Mutating a minibinder against a BRO family protein

The target is a BRO family protein: MSDLKLFEEKAVRSVWNEQEDKWYFSIVDVVEVLTESHNPQVYWRVLKKRLLAEGNQTVTNCNGLKMMAPDGKMRMTDVANTEQLLRLIQSIPSPKAEPFKQWLAQIGAERIAEIENPELAQARISTSQN

The starting minibinder is: SLEESFEELKRILEEGDEEERDFALQHRLIGYKRYASRGDKGAEELLRRTMELYKKYREELEREQ

Every structure and outcome here is computed rather than measured, with each effect inferred by comparing predicted interfaces.

The first design puts tryptophan in place of the binder's Ile12, which grazes target Arg50, and tyrosine in place of His27, which hydrogen-bonds to target Tyr43 and lies against it and Pro93. Is the predicted interaction likely to be reinforced? No, it is likely undermined, and badly. No reliable binding pose emerges. The larger rings may crowd the interface, but their effects cannot be separated. The starting binder remains the current lead.

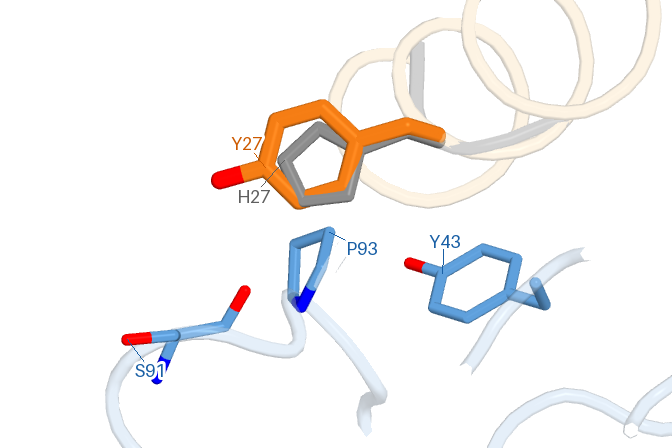
Tyrosine in place of His27 near target Tyr43 and Pro93, with the old side chain gray, the new one orange and target residues blue. Each close-up shows one of several predicted models, with close polar atoms joined by dashes; the description keeps to bonds found in a majority of the models.

What happens to predicted affinity with proline in place of the binder's Asp40, a loop residue with no lasting target contact, and leucine in place of Tyr54, which brushes target His38 from helix 3? It falls sharply, and the binder's placement becomes uncertain. Such sparse contacts do not explain the loss.

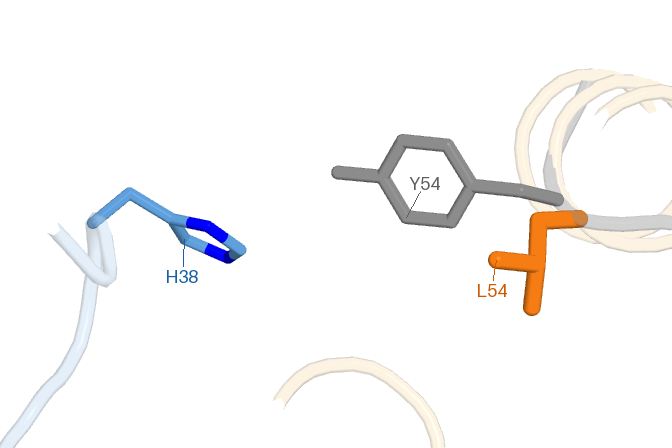
Leucine in place of Tyr54, near target His38.

On binder helix 2, Glu19 rests against target Val42 and forms a salt bridge with Arg45. What does arginine in its place do to the modelled interaction? It loosens it greatly, leaving no dependable pose. The reversed charge probably turns attraction to Arg45 into repulsion.

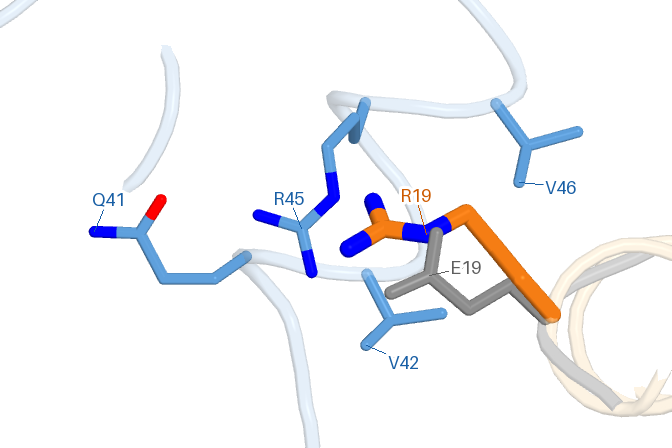
Arginine in place of Glu19, near target Val42 and Arg45.

Gln26, also on binder helix 2, hydrogen-bonds to target Ser37 and His38 and leans on Tyr43. With threonine in its place, is the design predicted to bind more tightly than the current lead? Yes, more tightly, and it becomes the lead. Thr26 gives up both hydrogen bonds but still meets Tyr43, while binder Asp22 now touches and hydrogen-bonds to target Asn39. The shorter side chain may let the helix settle more favorably.

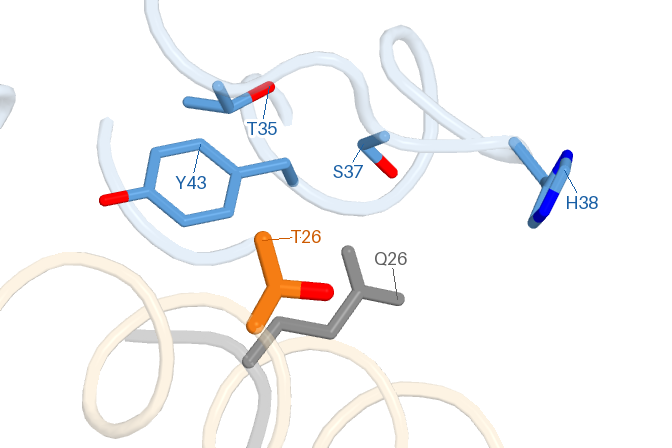
Threonine in place of Gln26, near target Ser37, His38 and Tyr43.

With Thr26 carried forward, the next design has asparagine in place of Asp22, the helix 2 partner of target Asn39 and Val42, and glutamine in place of Tyr54, which skims target His38. Is the binder predicted to become less sticky? Yes, far less sticky, and its new contacts cannot be trusted. Losing the charge of Asp22 may matter, though either mutation could be responsible.

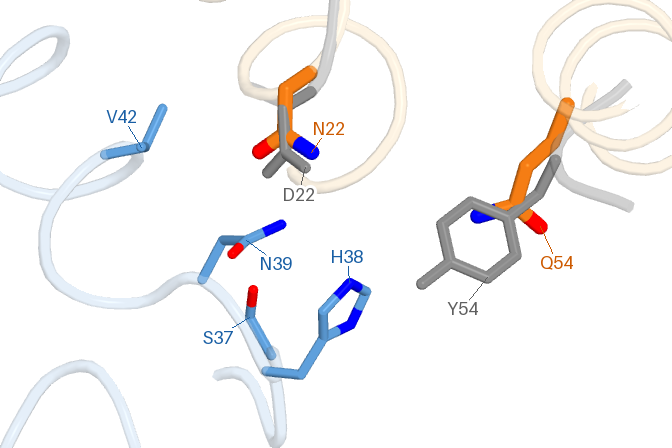
Asparagine in place of Asp22 and glutamine in place of Tyr54, near target His38, Asn39 and Val42.

Is the predicted interaction likely to be reinforced by valine alone in place of binder Asp22, beside target Asn39 and Val42? No, it is likely much undermined, with no convincing pose. Valine carries no charge and its side chain cannot hydrogen-bond to Asn39, which suggests that nonpolar contact is not enough here.

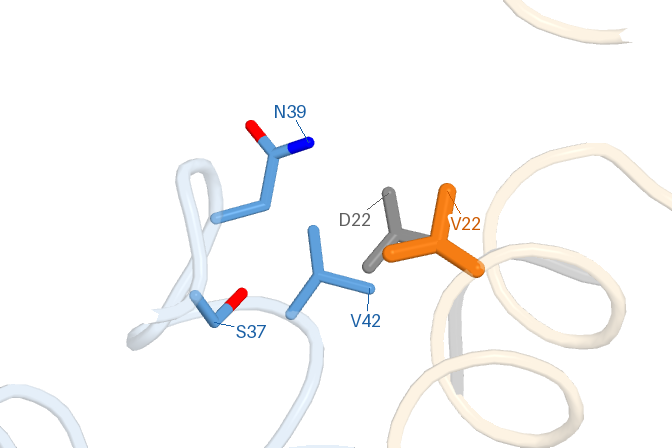
Valine in place of Asp22, near target Asn39 and Val42.

Phe23, on binder helix 2, nestles among target Tyr43, Val46, Leu47 and Arg50, while Tyr54 and Arg58 on helix 3 just reach target His38 and Asn39, respectively. What happens to predicted affinity with tryptophan in place of Phe23, phenylalanine in place of Tyr54 and leucine in place of Arg58? It falls steeply, and the binder cannot be placed reliably. Position 23 is the natural suspect, being the most engaged, but this design does not isolate it.

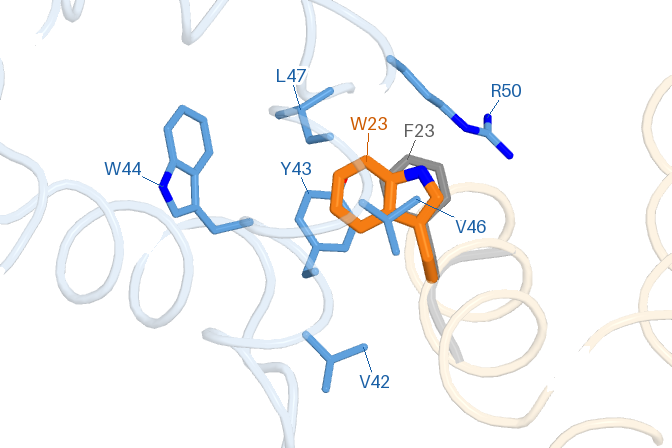
Tryptophan in place of Phe23, near target Tyr43, Val46, Leu47 and Arg50.

The binder's loop residue Asp17 has no stable target contact, Asp22 meets target Asn39 and Val42, and Arg34 on helix 2 grazes target Pro93 and Ser94. What do asparagine in place of Asp17, arginine in place of Asp22 and isoleucine in place of Arg34 do to the modelled interaction? They loosen it severely, leaving the pose in doubt. A long cation may fit poorly where aspartate bonded to Asn39, although the other mutations may contribute.

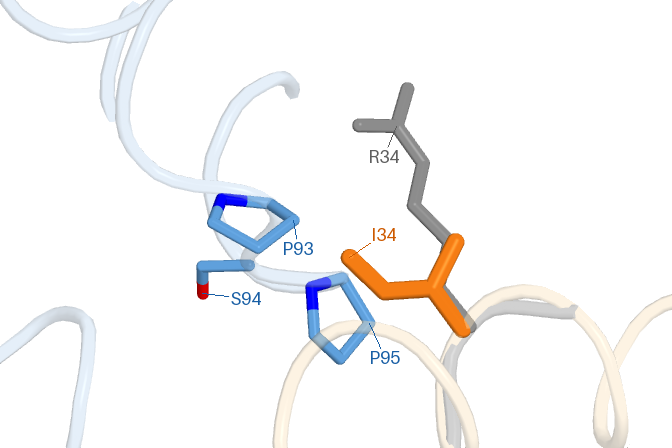
Isoleucine in place of Arg34, near target Pro93, Ser94 and Pro95.

On binder helix 2, Glu20 forms salt bridges with target Lys49 and Arg50, and Ile30 sits against target Thr35 and Pro93. With tyrosine in place of Glu20 and leucine in place of Ile30, is binding predicted to be tighter than the lead's? No, much less tight. Leu30 keeps the same partners, whereas Tyr20 trades the salt bridges for contact with target Val46. The lost charge pairing seems the likelier cause, though leucine's shape may also count.

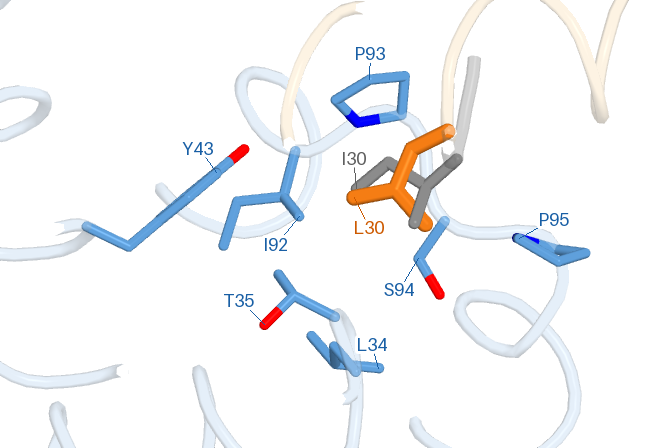
Leucine in place of Ile30, near target Thr35 and Pro93.

Is the binder predicted to become less sticky with only tryptophan in place of Phe23, amid target Tyr43, Val46, Leu47 and Arg50? Yes, far less sticky, with no credible pose. This mutation is enough by itself to cause a large loss, probably because the fused rings are too bulky for a site that accommodates a single ring.

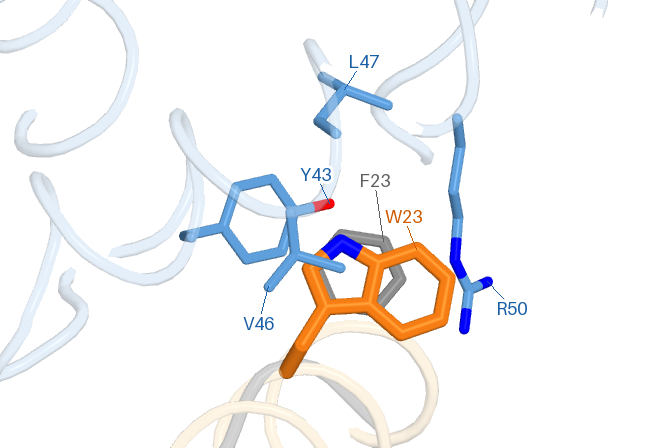
Tryptophan in place of Phe23, with target Tyr43, Val46, Leu47 and Arg50.

Binder Phe23 fills that same site, Thr26 touches target Tyr43, and Ile30 meets target Thr35 and Pro93. Is the predicted interaction likely to be reinforced by methionine in place of Phe23, isoleucine in place of Thr26 and tyrosine in place of Ile30? No, it is likely undermined by a wide margin, and the arrangement of the complex is unclear. Reshaping successive helical turns may spoil the fit, but no one mutation can be blamed.

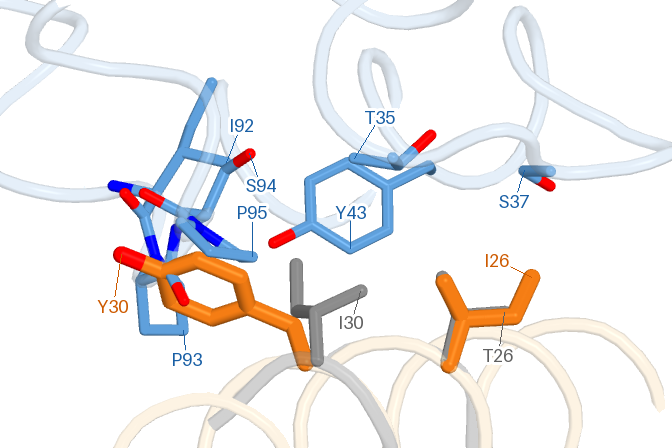
Tyrosine in place of Ile30 and isoleucine in place of Thr26, near target Thr35, Tyr43 and Pro93.

What happens to predicted affinity with threonine in place of binder Asp22, which contacts target Asn39 and Val42, and serine in place of Arg58, which only brushes Asn39? It falls. Thr22 keeps Val42 but loses Asn39, and Ser58 has no consistent target contact. The missing hydrogen bond is a plausible cause, though the two mutations are not separated.

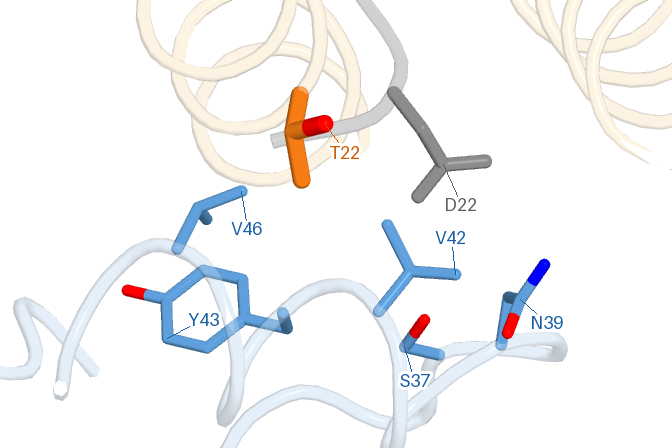
Threonine in place of Asp22, near target Asn39 and Val42.

Binder Thr26 lies against target Tyr43, and Tyr54 lightly touches target His38. What do isoleucine in place of Thr26 and leucine in place of Tyr54 do to the modelled interaction? They loosen it greatly, and no trustworthy pose remains. Isoleucine may be too bulky close to the backbone, but Leu54 also appears in an earlier losing design, so the cause is unresolved.

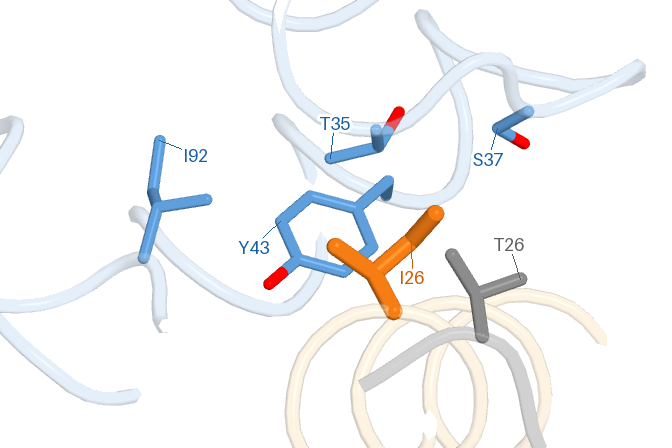
Isoleucine in place of Thr26, near target Thr35, Ser37 and Tyr43.

With proline in place of binder Glu20, the salt-bridge partner of target Lys49 and Arg50, is the design predicted to bind more tightly than the lead? No, far less tightly, and its position on the target is uncertain. Proline removes the negative charge and constrains the backbone, either of which could hurt.

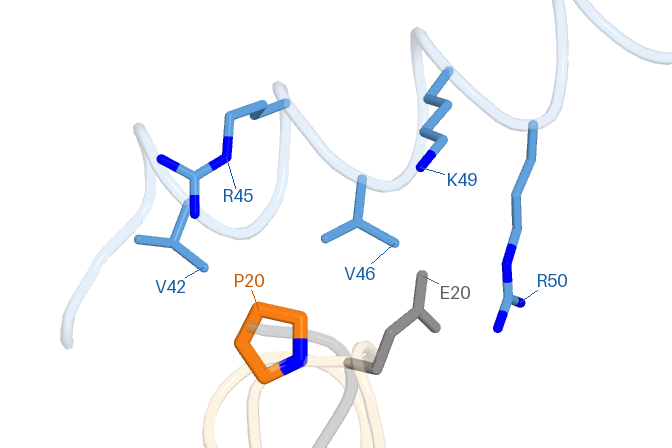
Proline in place of Glu20, near target Lys49 and Arg50.

His27, on binder helix 2, hydrogen-bonds to target Tyr43 and rests on Pro93. With glycine in its place, is the binder predicted to become less sticky? Yes, much less sticky, without a well-defined pose. Glycine has no side chain to make those contacts and may also destabilize the helix.

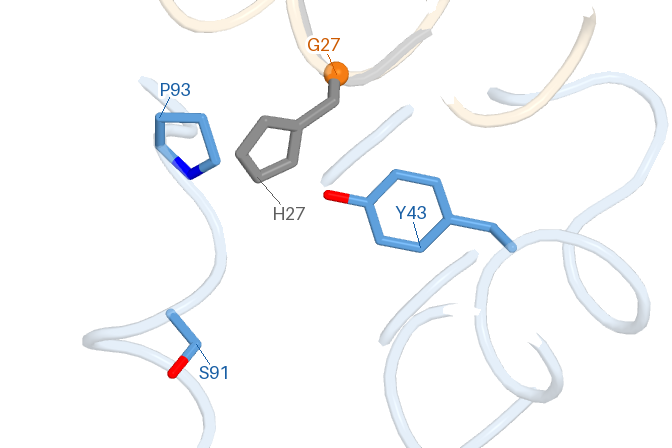
Glycine in place of His27, near target Tyr43 and Pro93.

Binder Glu19 touches target Val42 and pairs with Arg45, while Ile30 meets target Thr35 and Pro93. Is the predicted interaction likely to be reinforced by aspartate in place of Glu19 and valine in place of Ile30? Yes, likely reinforced, and both join Thr26 in the current lead. Asp19 preserves the Val42 contact and the salt bridge, and Val30 adds target Ser94 to the earlier partners. Shortening side chains while keeping their chemistry may allow a closer fit, though neither mutation earns the credit alone.

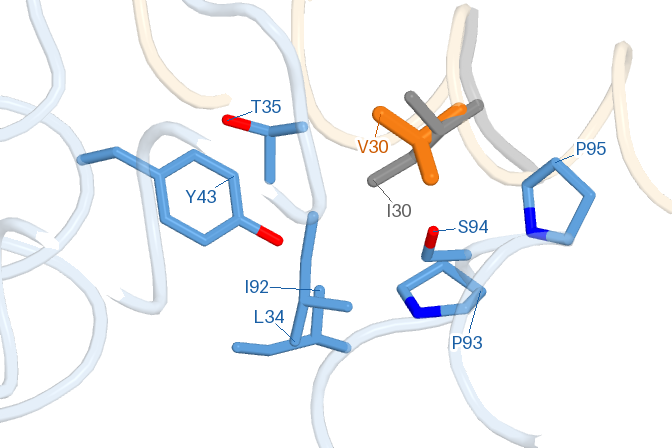
Valine in place of Ile30, near target Thr35, Pro93 and Ser94.

In this lead, Val30 contacts target Thr35, Pro93 and Ser94, Arg34 lies along target Ser94 and Pro95, and Arg58 grazes target Asn39. What happens to predicted affinity with glutamate in place of Val30 and glutamine in place of both Arg34 and Arg58? It falls. Glu30 retains only Thr35, Gln34 keeps its partners and adds a hydrogen bond to the Ser94 backbone, and Gln58 skims target His38. A charge at position 30 may suit the nonpolar Pro93 ring poorly, but that mutation is not tested alone.

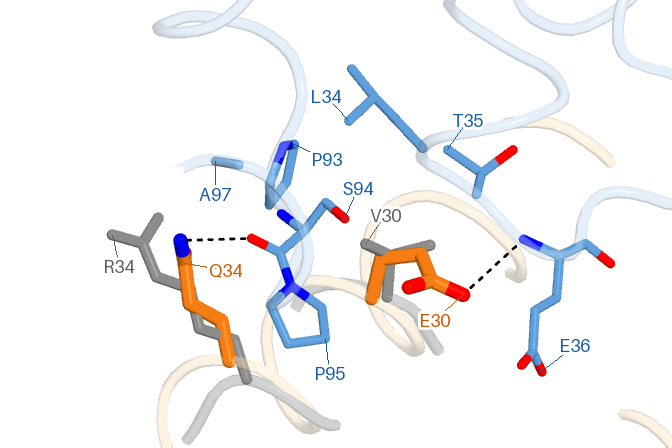
Glutamate in place of Val30 and glutamine in place of Arg34, near target Thr35, Pro93, Ser94 and Pro95.

Binder Phe23 sits among target Tyr43, Val46, Leu47 and Arg50, Arg34 meets target Ser94 and Pro95, and Tyr57 on helix 3 has no persistent target contact. What do tyrosine in place of Phe23, valine in place of Arg34 and phenylalanine in place of Tyr57 do to the modelled interaction? They tighten it, and all are kept. Tyr23 and Val34 hold the same partners, and Phe57 stays out of steady contact. Elsewhere, binder Arg58 gains a hydrogen bond to target His38, while Asp22 loses its packing against target Asn39 but still hydrogen-bonds to it. The new bond may help, but the contacts do not single out a mutation.

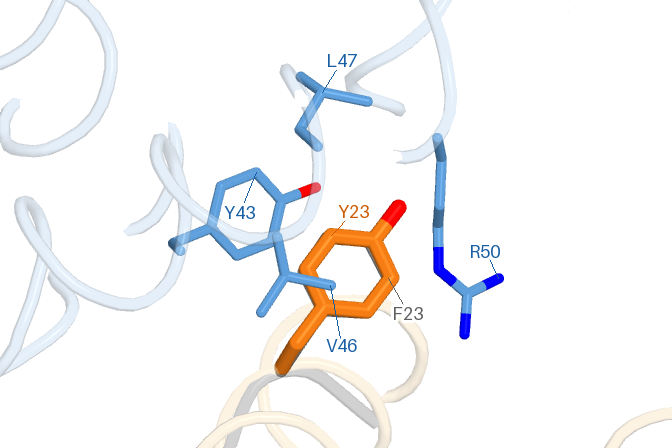
Tyrosine in place of Phe23, near target Tyr43, Val46, Leu47 and Arg50.

This last design is the best overall and is predicted to bind far better than the start. It carries Asp19, Tyr23, Thr26, Val30, Val34 and Phe57: SLEESFEELKRILEEGDEDERDYALTHRLVGYKVYASRGDKGAEELLRRTMELYKKFREELEREQ

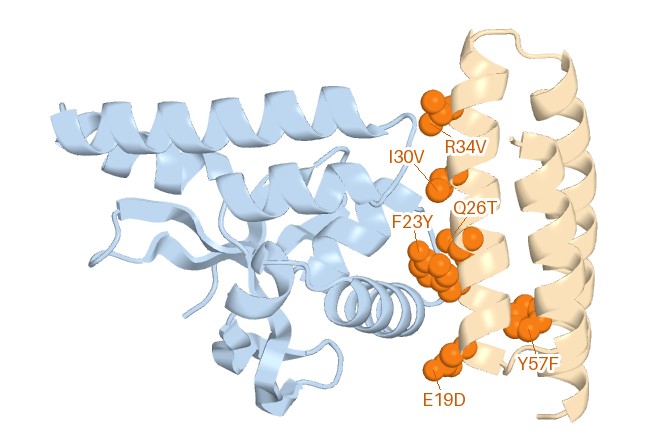
The whole final complex, with the target pale blue, the binder pale orange and side chains that differ from the start as orange spheres.

The predictions favor a binder whose helix 2 carries the interface, beginning with an acidic patch. Aspartate or glutamate at position 19 pairs with target Arg45, glutamate at 20 pairs with target Lys49 and Arg50, and aspartate at 22 hydrogen-bonds to target Asn39. In the middle of the helix, they favor a single aromatic ring at 23, phenylalanine or tyrosine, against target Tyr43, Val46, Leu47 and Arg50. Beside it belong a compact threonine at 26 and a histidine at 27 that hydrogen-bonds to target Tyr43.

Farther along, valines at 30 and 34 suit the surface formed by target Thr35 and the loop from Pro93 to Pro95, although each is adopted only alongside other mutations. Binder Lys33 adds contact with target Pro95, and Arg58 reaches from helix 3 to hydrogen-bond to target His38.

The clearest things to avoid, each predicted to be very costly alone, are arginine at binder position 19, proline at 20, valine at 22, tryptophan at 23 and glycine at 27. Other replacements for the acids at 20 and 22, isoleucine at 26, leucine, tyrosine or glutamate at 30, and replacements for Tyr54 also appear only in losing designs, but always in combination, so the case against them is weaker.